Designing a minibinder against a TNase-like protein

The target is a TNase-like domain-containing protein from Halobacteriales, a group of salt-loving archaea. Its site spans helices and neighbouring loops, with a mixture of charged, polar and hydrophobic side chains. Every structure and outcome here is a computational prediction, with no assay behind it.

Target sequence: MTQVIDPTSLKINHSGKSRTVDLIGVSVPYSGQIHRKAVRYTKSQMDHQVVTVVSDPQVDTTDDSRMQAYVYIGNFMFNTDLVRIGYARVPDNQFSKRKEFMRKQQQAKHRSYGRWNTTTTTA

Starting minibinder, 91 residues: MKEYKYFVKIQKKNGKFELTLYRLDLKEADLSILKKIIVKELTPELAKKLIYELIKEFGLKSISKDANFEEINSVIKGASVVFNIFDKNEN

Co-folded model of the target and the binder:
């Protein structure tokens, strides 16, 4: 089961051990309106959820208690959901699924979702 | 045309089961709660019935075809479950 720490970080309990999982490929503002909305959305989807965590060989694990991963609910990847709905941008670092994430970001920008809507971004 | 994402979250809370219908306004980035239903006991069959009633009440189209109502059995043990719901213009 999962606990949401912030919009892109989850605490996962597996076999009595706790791990922090950072979502690969997503960057959400550290404060402000989009940040608060993203926290609320991530909690609504991911709190107490059963998920599948998939590592990326191109992305280093930080330590035994913390890793970077793609996080799925069934077949649904939550990482790209944050991008598709306009809460996250794709950062500049390399990861295996970067091309797919950039395509989702382009779609969100085109539709002016979330952070890409000038009325929802704060100066 | 307005673009929304709908989903139902089901969780055990205070010894009861709570179904919450959410709506995310994709343009405004606003998450709203449209309705909560609280029941003392929950089965996969009852959850399906309640979600269908929510779909009908709010004029929505259907739940995701990947929905697995047997996941309700895990809610009893403290997990949550999310069911995505399509509106009439979602594909």
């Amino acid at each position: 089961m999962t606990q949401v720490i912030d919009p892109t970080s989850l605490k996962i309990n597996h076999s009595g051990k706790s791990r922090t999982v950072d979502l690969i490929g997503v960057s959400v503002p550290y404060s402000g309106q989009i940040h608060r909305k993203a926290v609320r959305y991530t909690k609504s989807q991911m709190d107490h959820q059963v998920v599948t965590v998939v590592s990326d060989p191109q992305v280093d694990t930080t330590d035994d208690s913390r890793m970077q991963a793609y996080v799925y609910i069934g077949n649904f990847m939550f990482n790209t959901d944050l991008v598709r709905i306009g809460y996250a941008r794709v950062p500049d670092n390399q990861f295996s699924k970067r091309k797919e994430f950039m395509r989702k970001q382009q779609q969100a920008k085109h539709r002016s979702y979330g952070r890409w809507n000038t009325t929802t971004t704060t100066a | 045309m307005k673009e929304y994402k709908y989903f139902v979250k089901i969780q055990k809370k205070n010894g009861k089961f709570e179904l919450t219908l959410y709506r995310l306004d994709l343009k405004e980035a606003d998450l709203s709660i449209l309705k909560k239903i609280i029941v003392k006991e929950l089965t996969p069959e009852l959850a399906k019935k309640l979600i269908y009633e929510l779909i009908k009440e709010f004029g929505l189209k259907s739940i995701s075809k990947d929905a697995n109502f047997e996941e309700i059995n895990s809610v009893i043990k403290g997990a949550s479950v999310v069911f995505n719901i399509f509106d009439k213009n979602e594909n």

Each step makes substitutions in the running best and is compared with it. Substituted residues always belong to the binder, and the residues they contact belong to the target.

Problem: Step 1 changes Ser32 to Glu and Ala79 to Ser. Ser32, in strand 3, has no steady target contact, while loop residue Ala79 rests against target Met1. Does this favour or disfavour binding?

Solution: It is predicted to do neither, so the starting design remains the running best. Glu32 only grazes target Arg40, and Ser79 brushes Met1, His48 and Val50, probably too lightly to matter.

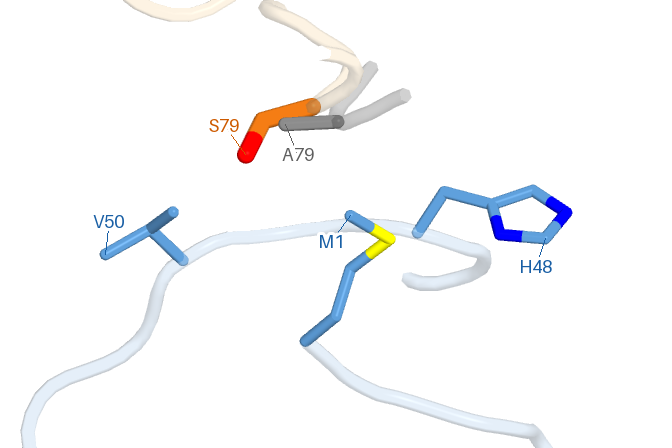
Ala79 to Ser, with the old side chain gray, the new one orange, and target Met1, His48 and Val50 blue. In every panel, a dashed line is a polar contact in that particular model; the discussion ignores those that don't recur across predictions.

Problem: Step 2 changes Leu34 to Ala and Ala79 to Ser. Leu34, in strand 3, makes no lasting target contact, and Ala79 lies against Met1. Does this do anything to binding?

Solution: Yes, it strengthens predicted binding, and both substitutions enter the running best. Ala34 has no steady contact and Ser79 only skims Met1. Elsewhere, binder Asp66 now meets target Asn75, and binder Ser80 and Asn84 gain hydrogen bonds to Gln49 and Gln45, respectively, while binder Lys9 loses its bond to the Lys43 backbone. The benefit seems indirect, and neither substitution can take sole credit.

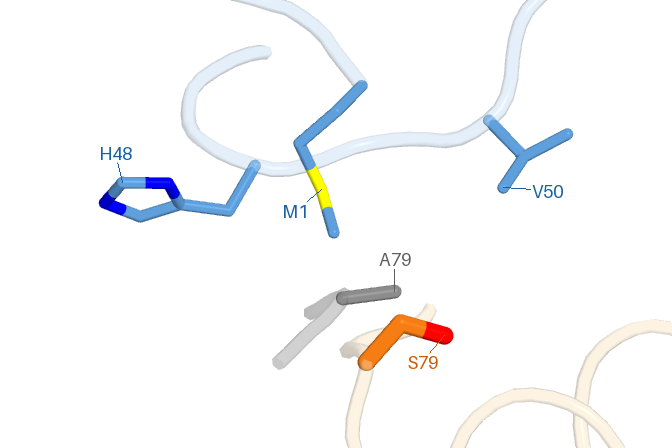
Ala79 to Ser beside target Met1, His48 and Val50.

Problem: Step 3 changes Glu3 to Lys, Lys9 to Ile and Ser80 to Tyr. Loop residue Glu3 forms a salt bridge with target Arg111 and a hydrogen bond with Tyr113. Lys9, in strand 1, hydrogen-bonds to the Ser44 and Asp47 backbones, and loop residue Ser80 to Gln49 and the His48 backbone. Good idea or bad?

Solution: Bad idea; predicted binding drops sharply. No reliable bound arrangement emerges. Lys3 may repel Arg111, and isoleucine cannot supply lysine's side-chain hydrogen bonds.

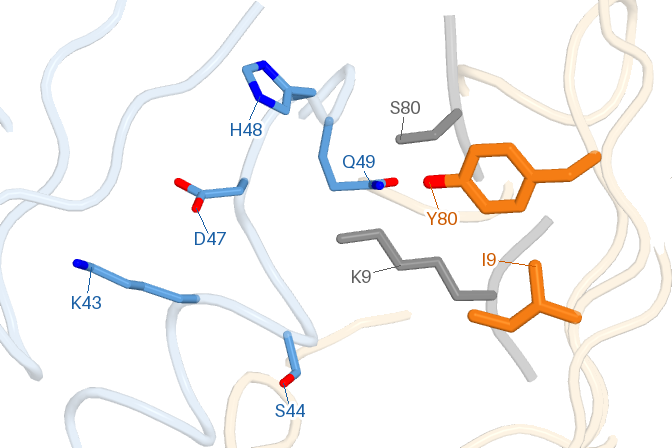
Ser80 to Tyr and Lys9 to Ile, overlaid on the earlier pose, with target Lys43, Ser44, Asp47, His48 and Gln49.

Problem: Step 4 changes Lys27 to Asn, Phe86 to Tyr and Asn91 to Gln, all in loops. Lys27 lies against target Tyr113 and bonds through its backbone to Asn117. Phe86 rests on Phe76 and Arg84, and Asn91 grazes Arg84. How does the interaction change?

Solution: The modelled interaction is greatly diminished, and the binder's placement becomes uncertain. Asparagine may be too short to replace lysine against Tyr113, though the other substitutions could also contribute.

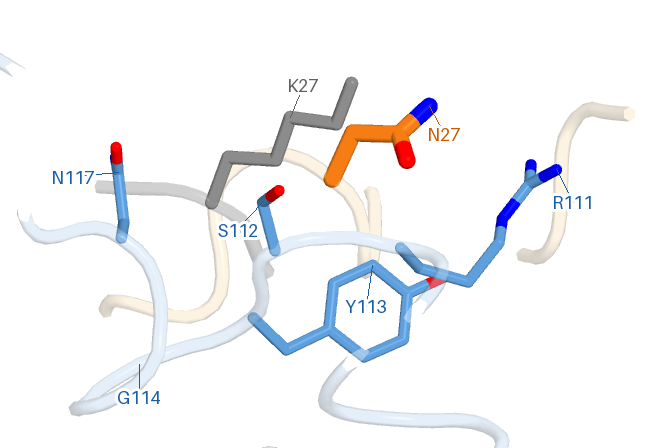
Lys27 to Asn near target Arg111, Tyr113 and Asn117.

Problem: Step 5 changes Gln11 to Lys and Ser74 to Leu. Gln11, in strand 1, has no steady partner, and Ser74, in helix 2, brushes target Val50. Is binding favoured or disfavoured?

Solution: It is strongly disfavoured in the prediction, which finds no dependable complex. The sparse contacts of the old residues do not explain this.

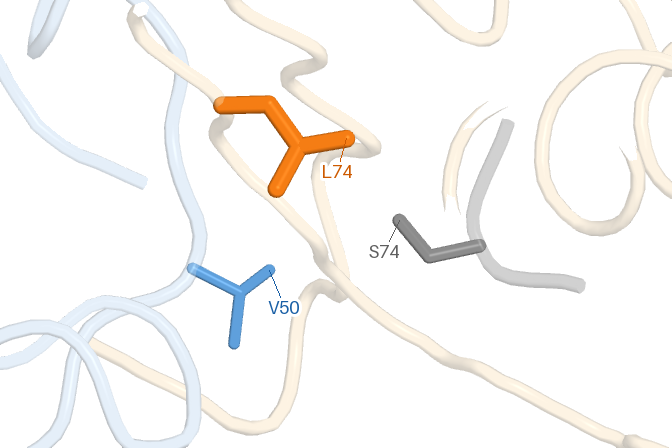
Ser74 to Leu, overlaid on the earlier pose, beside target Val50.

Problem: Step 6 changes Leu26 to Val and Lys27 to Leu. Loop residue Leu26 nestles against target Ile85 and Tyr113 and shares a backbone hydrogen bond with Gly114. Lys27 contacts Tyr113 and Asn117. Does this affect binding at all?

Solution: Yes, it greatly weakens predicted binding, leaving the new contacts uncertain. Valine is shorter than leucine and branches nearer the backbone, so it may fit this hydrophobic patch poorly, but its effect is not isolated.

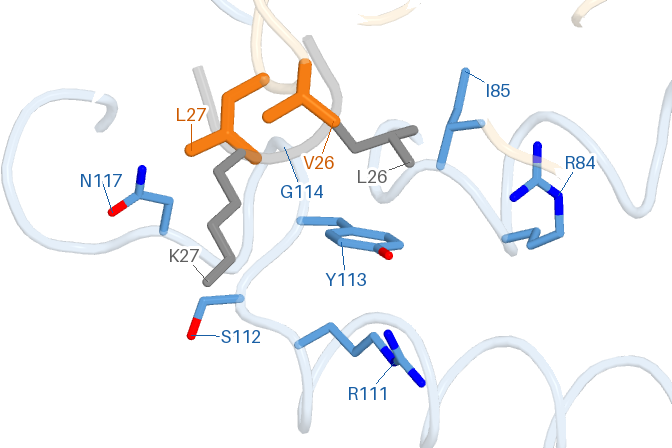
Lys27 to Leu and Leu26 to Val, overlaid on the earlier pose, with target Ile85, Tyr113, Gly114 and Asn117.

Problem: Step 7 changes Leu26 to Val, Val82 to Ser and Asn91 to Tyr. Leu26 sits on target Ile85 and Tyr113, Val82 in strand 4 lies against Gln45 and Gln49, and Asn91 skims Arg84. Is this a good idea for binding?

Solution: No, expected affinity falls steeply, and the binder cannot be placed reliably. A second loss involving Val26 casts suspicion on it, although Ser82 also gives up nonpolar surface.

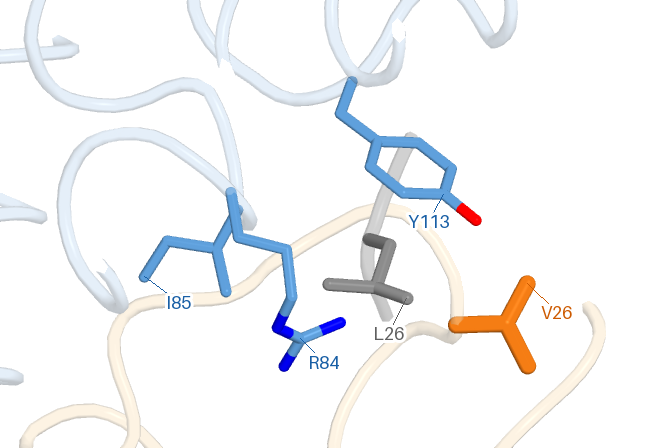
Leu26 to Val, overlaid on the earlier pose, with target Arg84, Ile85 and Tyr113.

Problem: Step 8 changes Glu28 to Asp, Glu71 to Tyr and Phe86 to Glu. The loop backbone at Glu28 bonds to target Lys37, Glu71 in helix 2 grazes Ile73 and Gly74, and Phe86 rests on Phe76 and Arg84. What happens to the interaction?

Solution: The computed interaction is much diminished. Asp28 and Glu86 form salt bridges with Lys37 and Arg84, respectively, Tyr71 meets Val50, and binder Asp30 pairs with Arg40. However, the binder shifts, and its Phe7 leaves target Tyr41, Ser44 and Gln45. The added charge pairs apparently cannot make up for that lost packing.

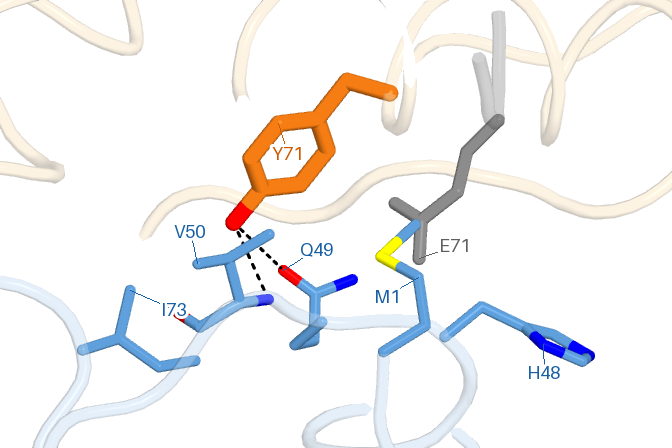
Glu71 to Tyr, with the old binder overlaid on the new pose, near target Val50 and Ile73.

Problem: Step 9 changes Leu26 to Met, Glu71 to Phe and Asn84 to Leu. Leu26 contacts target Ile85 and Tyr113, and Glu71 brushes Ile73 and Gly74. Asn84, in strand 4, hydrogen-bonds to Gln45 and leans on Phe76. Does this favour or disfavour binding?

Solution: It heavily disfavours predicted binding, with no trustworthy complex to inspect. Leu84 cannot keep the side-chain hydrogen bond, and flexible methionine may fit position 26 less snugly than leucine.

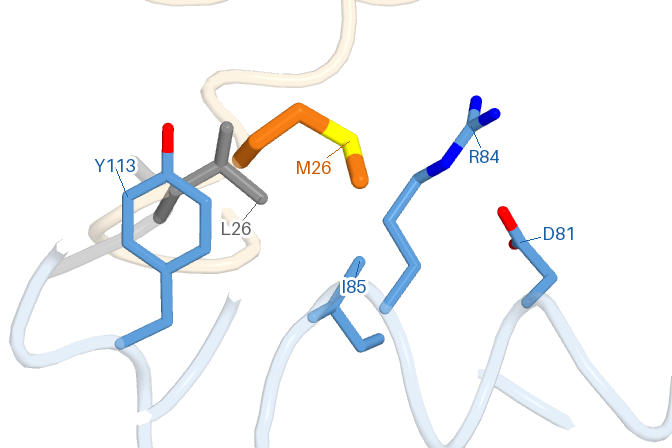
Leu26 to Met near target Asp81, Arg84, Ile85 and Tyr113.

Problem: Step 10 changes Lys5 to Arg, Leu31 to Pro and Asn84 to Ser. Lys5, in strand 1, hydrogen-bonds to target Tyr41 and forms a salt bridge with Asp81, close to Arg84. Leu31, in strand 3, touches Arg40 and Tyr41 and bonds to Arg40 through its backbone. Asn84 contacts Gln45 and Phe76. Does binding change?

Solution: Yes, it is predicted to be far weaker, and the bound geometry is unclear. Proline lacks a backbone amide hydrogen and may disrupt the strand, while the bulkier Arg5 may crowd target Arg84.

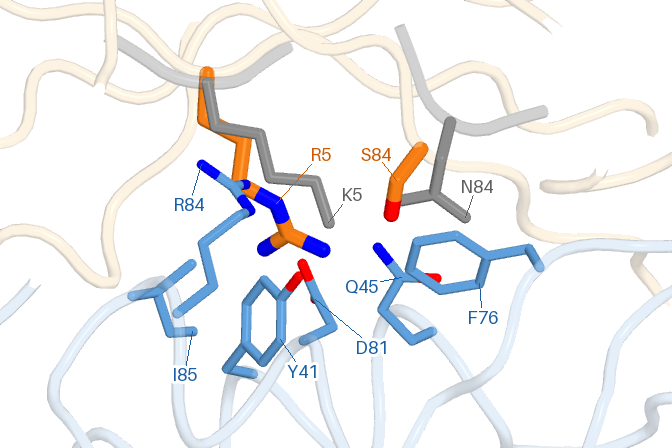
Lys5 to Arg and Asn84 to Ser, overlaid on the earlier pose, with target Tyr41, Gln45, Phe76, Asp81 and Arg84.

Problem: Step 11 changes Glu3 to Gln and Lys5 to Ile. Glu3 engages target Arg111 and Tyr113, and Lys5 engages Asp81 and Tyr41. Good idea or bad?

Solution: Bad idea; modelled binding drops a long way, with no convincing placement. Both replacements are uncharged, so the loss of the salt bridges is a likely cause.

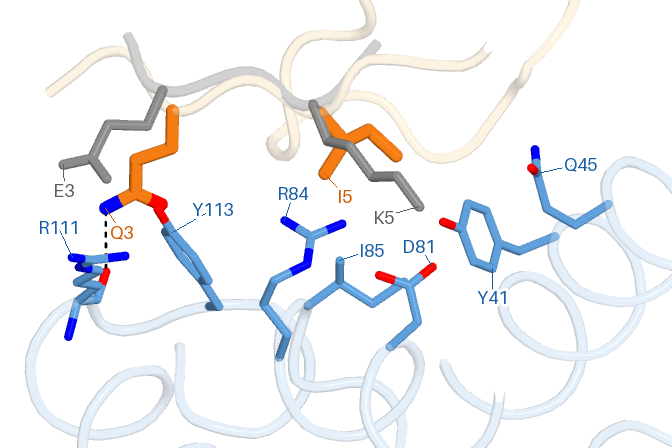
Lys5 to Ile and Glu3 to Gln near target Tyr41, Asp81, Arg111 and Tyr113.

Problem: Step 12 changes Glu71 to Ala and Phe86 to Lys. Glu71 skims target Ile73 and Gly74, and Phe86 lies on Phe76 and Arg84. How is the interaction altered?

Solution: The predicted interaction is severely diminished, and its contacts cannot be read reliably. Trading an aromatic ring for a positive charge near Arg84 may be costly in this particular sequence.

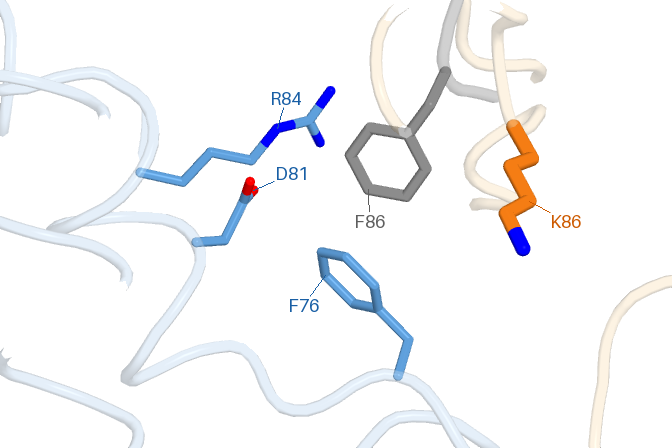
Phe86 to Lys beside target Phe76, Asp81 and Arg84.

Problem: Step 13 changes Ser32 to Glu, Glu71 to Ala and Phe86 to Lys. In the running best, still from step 2, Ser32 has no steady partner, Glu71 grazes target Ile73 and Gly74, and Phe86 meets Phe76 and Arg84. Is binding favoured or disfavoured?

Solution: Predicted binding is favoured, and all three substitutions join the running best. None of the new residues holds a steady target contact. Binder Lys9 and Lys27 regain hydrogen bonds to the Lys43 and Arg111 backbones, respectively, and binder Leu24 reaches Tyr87, while binder Ser80 loses its bond to Gln49. Only Glu32 separates this variant from step 12, so it makes the difference here, although step 1 included it without benefit. It might offset the positive charge added by the other two substitutions, but the contacts do not establish why it helps.

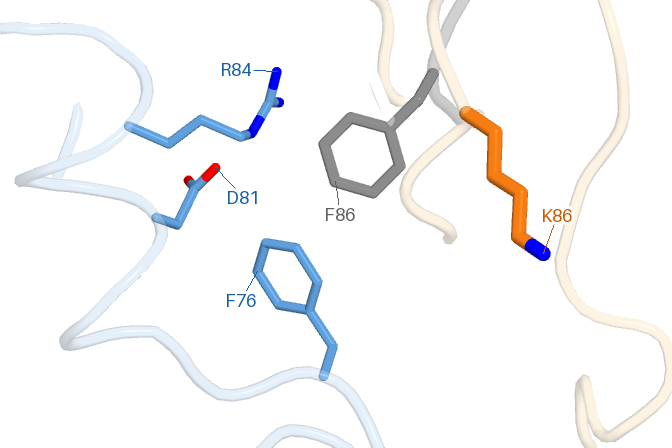
Phe86 to Lys with target Phe76, Asp81 and Arg84.

Problem: Step 14 changes Ala29 to Leu, Leu31 to Tyr and Val82 to Thr. Ala29, in strand 3, touches target Tyr87 and bonds to it through its backbone. Leu31 rests on Tyr41, and Val82 on Gln45. Does this do anything to binding?

Solution: Yes, computed binding weakens greatly. Leu29 keeps Tyr87 and adds Gly114. Tyr31 trades Tyr41 for Arg40 and Ser44, bonding to the Arg40 backbone, and Thr82 hydrogen-bonds to Gln49 and the Gln45 backbone. Binder Leu24 loses Tyr87. The larger side chains may disturb hydrophobic packing that is worth more than the new polar contacts.

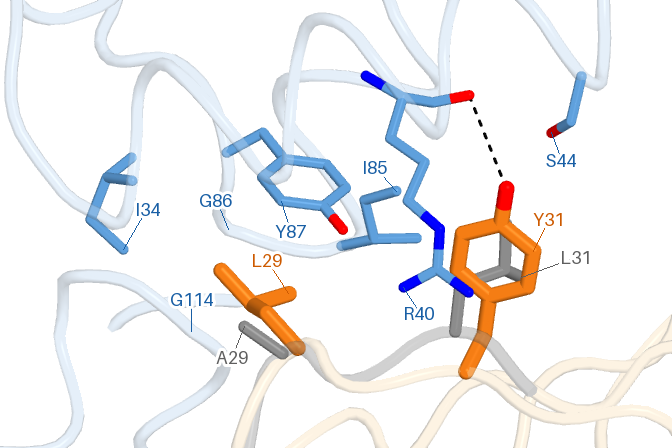
Ala29 to Leu and Leu31 to Tyr near target Arg40, Ser44, Tyr87 and Gly114.

Problem: Step 15 changes Ser79 to Leu and Asn89 to Trp. Ser79 brushes target Met1, His48 and Val50. Loop residue Asn89 lies against Arg111 and hydrogen-bonds to it and Tyr113. Good or bad for binding?

Solution: Bad; predicted affinity plunges, and no dependable complex results. Bulky tryptophan probably cannot reproduce the small amide's hydrogen bonds, though Leu79 may share the blame.

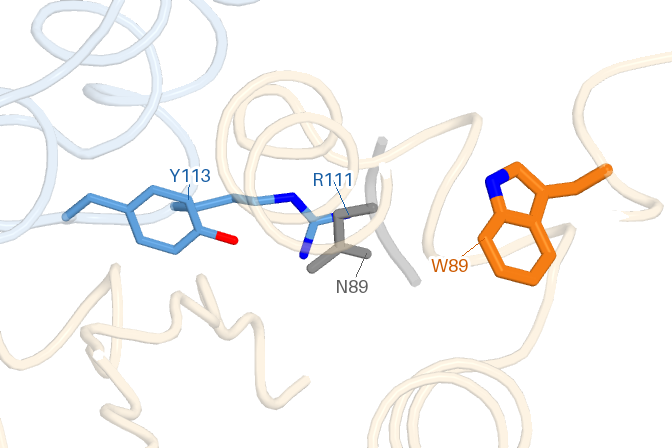
Asn89 to Trp, overlaid on the earlier pose, with target Arg111 and Tyr113.

Problem: Step 16 changes Phe7 to Trp and Asn89 to Gln. Phe7, in strand 1, sits against target Tyr41, Ser44 and Gln45, and Asn89 bonds to Arg111 and Tyr113. How does the interaction respond?

Solution: The modelled interaction is greatly diminished. Trp7 keeps the same partners, but Gln89 has no steady contact. Binder Leu24 loses Tyr87, binder Lys27 its bond to Arg111, and binder Asp87 its salt bridge with Arg84. The longer amide may misalign its loop, or the larger ring may nudge the interface.

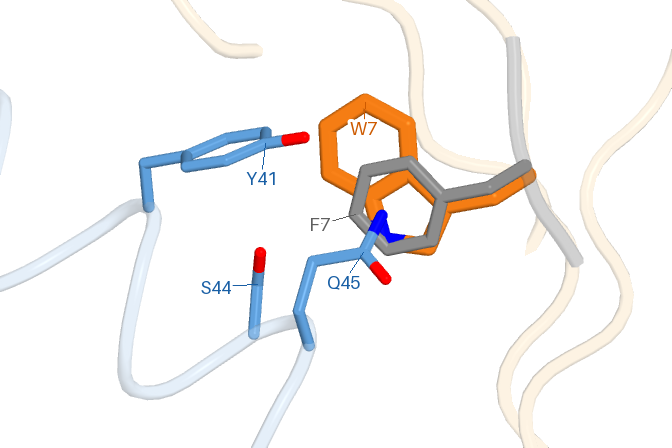
Phe7 to Trp beside target Tyr41, Ser44 and Gln45.

The overall best comes from step 13 and is predicted to bind far better than the start. It carries Ser32 to Glu, Leu34 to Ala, Glu71 to Ala, Ala79 to Ser and Phe86 to Lys.

Final sequence: MKEYKYFVKIQKKNGKFELTLYRLDLKEADLEIAKKIIVKELTPELAKKLIYELIKEFGLKSISKDANFEAINSVIKGSSVVFNIKDKNEN

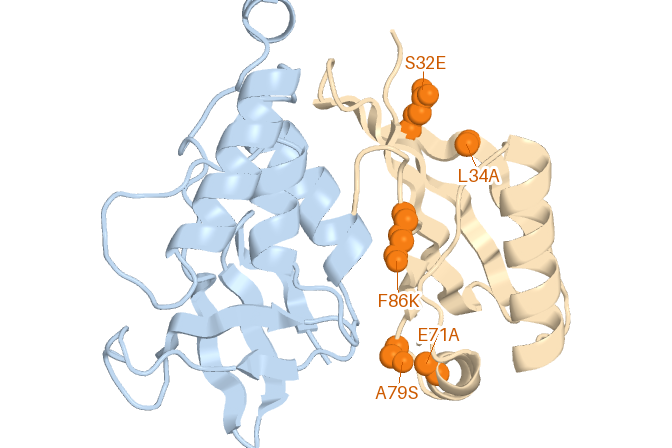
The final complex, with the target pale blue, the binder pale orange and side chains that differ from the start as orange spheres.

The predictions favour a binder with closely fitted hydrophobic side chains: Phe7, Leu24 and Leu31 around target Tyr41, Leu26 against Ile85 and Tyr113, small Ala29 against Tyr87, and Val82 against Gln45. Around these they favour complementary charges, pairing binder Glu3 with Arg111, Lys5 with Asp81, Asp30 with Lys37, and Asp87 and Glu90 with Arg84. Hydrogen bonds complete the interface, from binder Lys9, Lys27 and Ser80 to the target backbone and from the short polar side chains of binder Asp66, Asn84 and Asn89.

The predictions generally disfavour resizing these residues, removing their charges or trading packing for extra polar contacts, although grouped substitutions leave individual blame uncertain. They favour keeping this network intact and varying positions at or beyond its edge, judging each combination as a whole.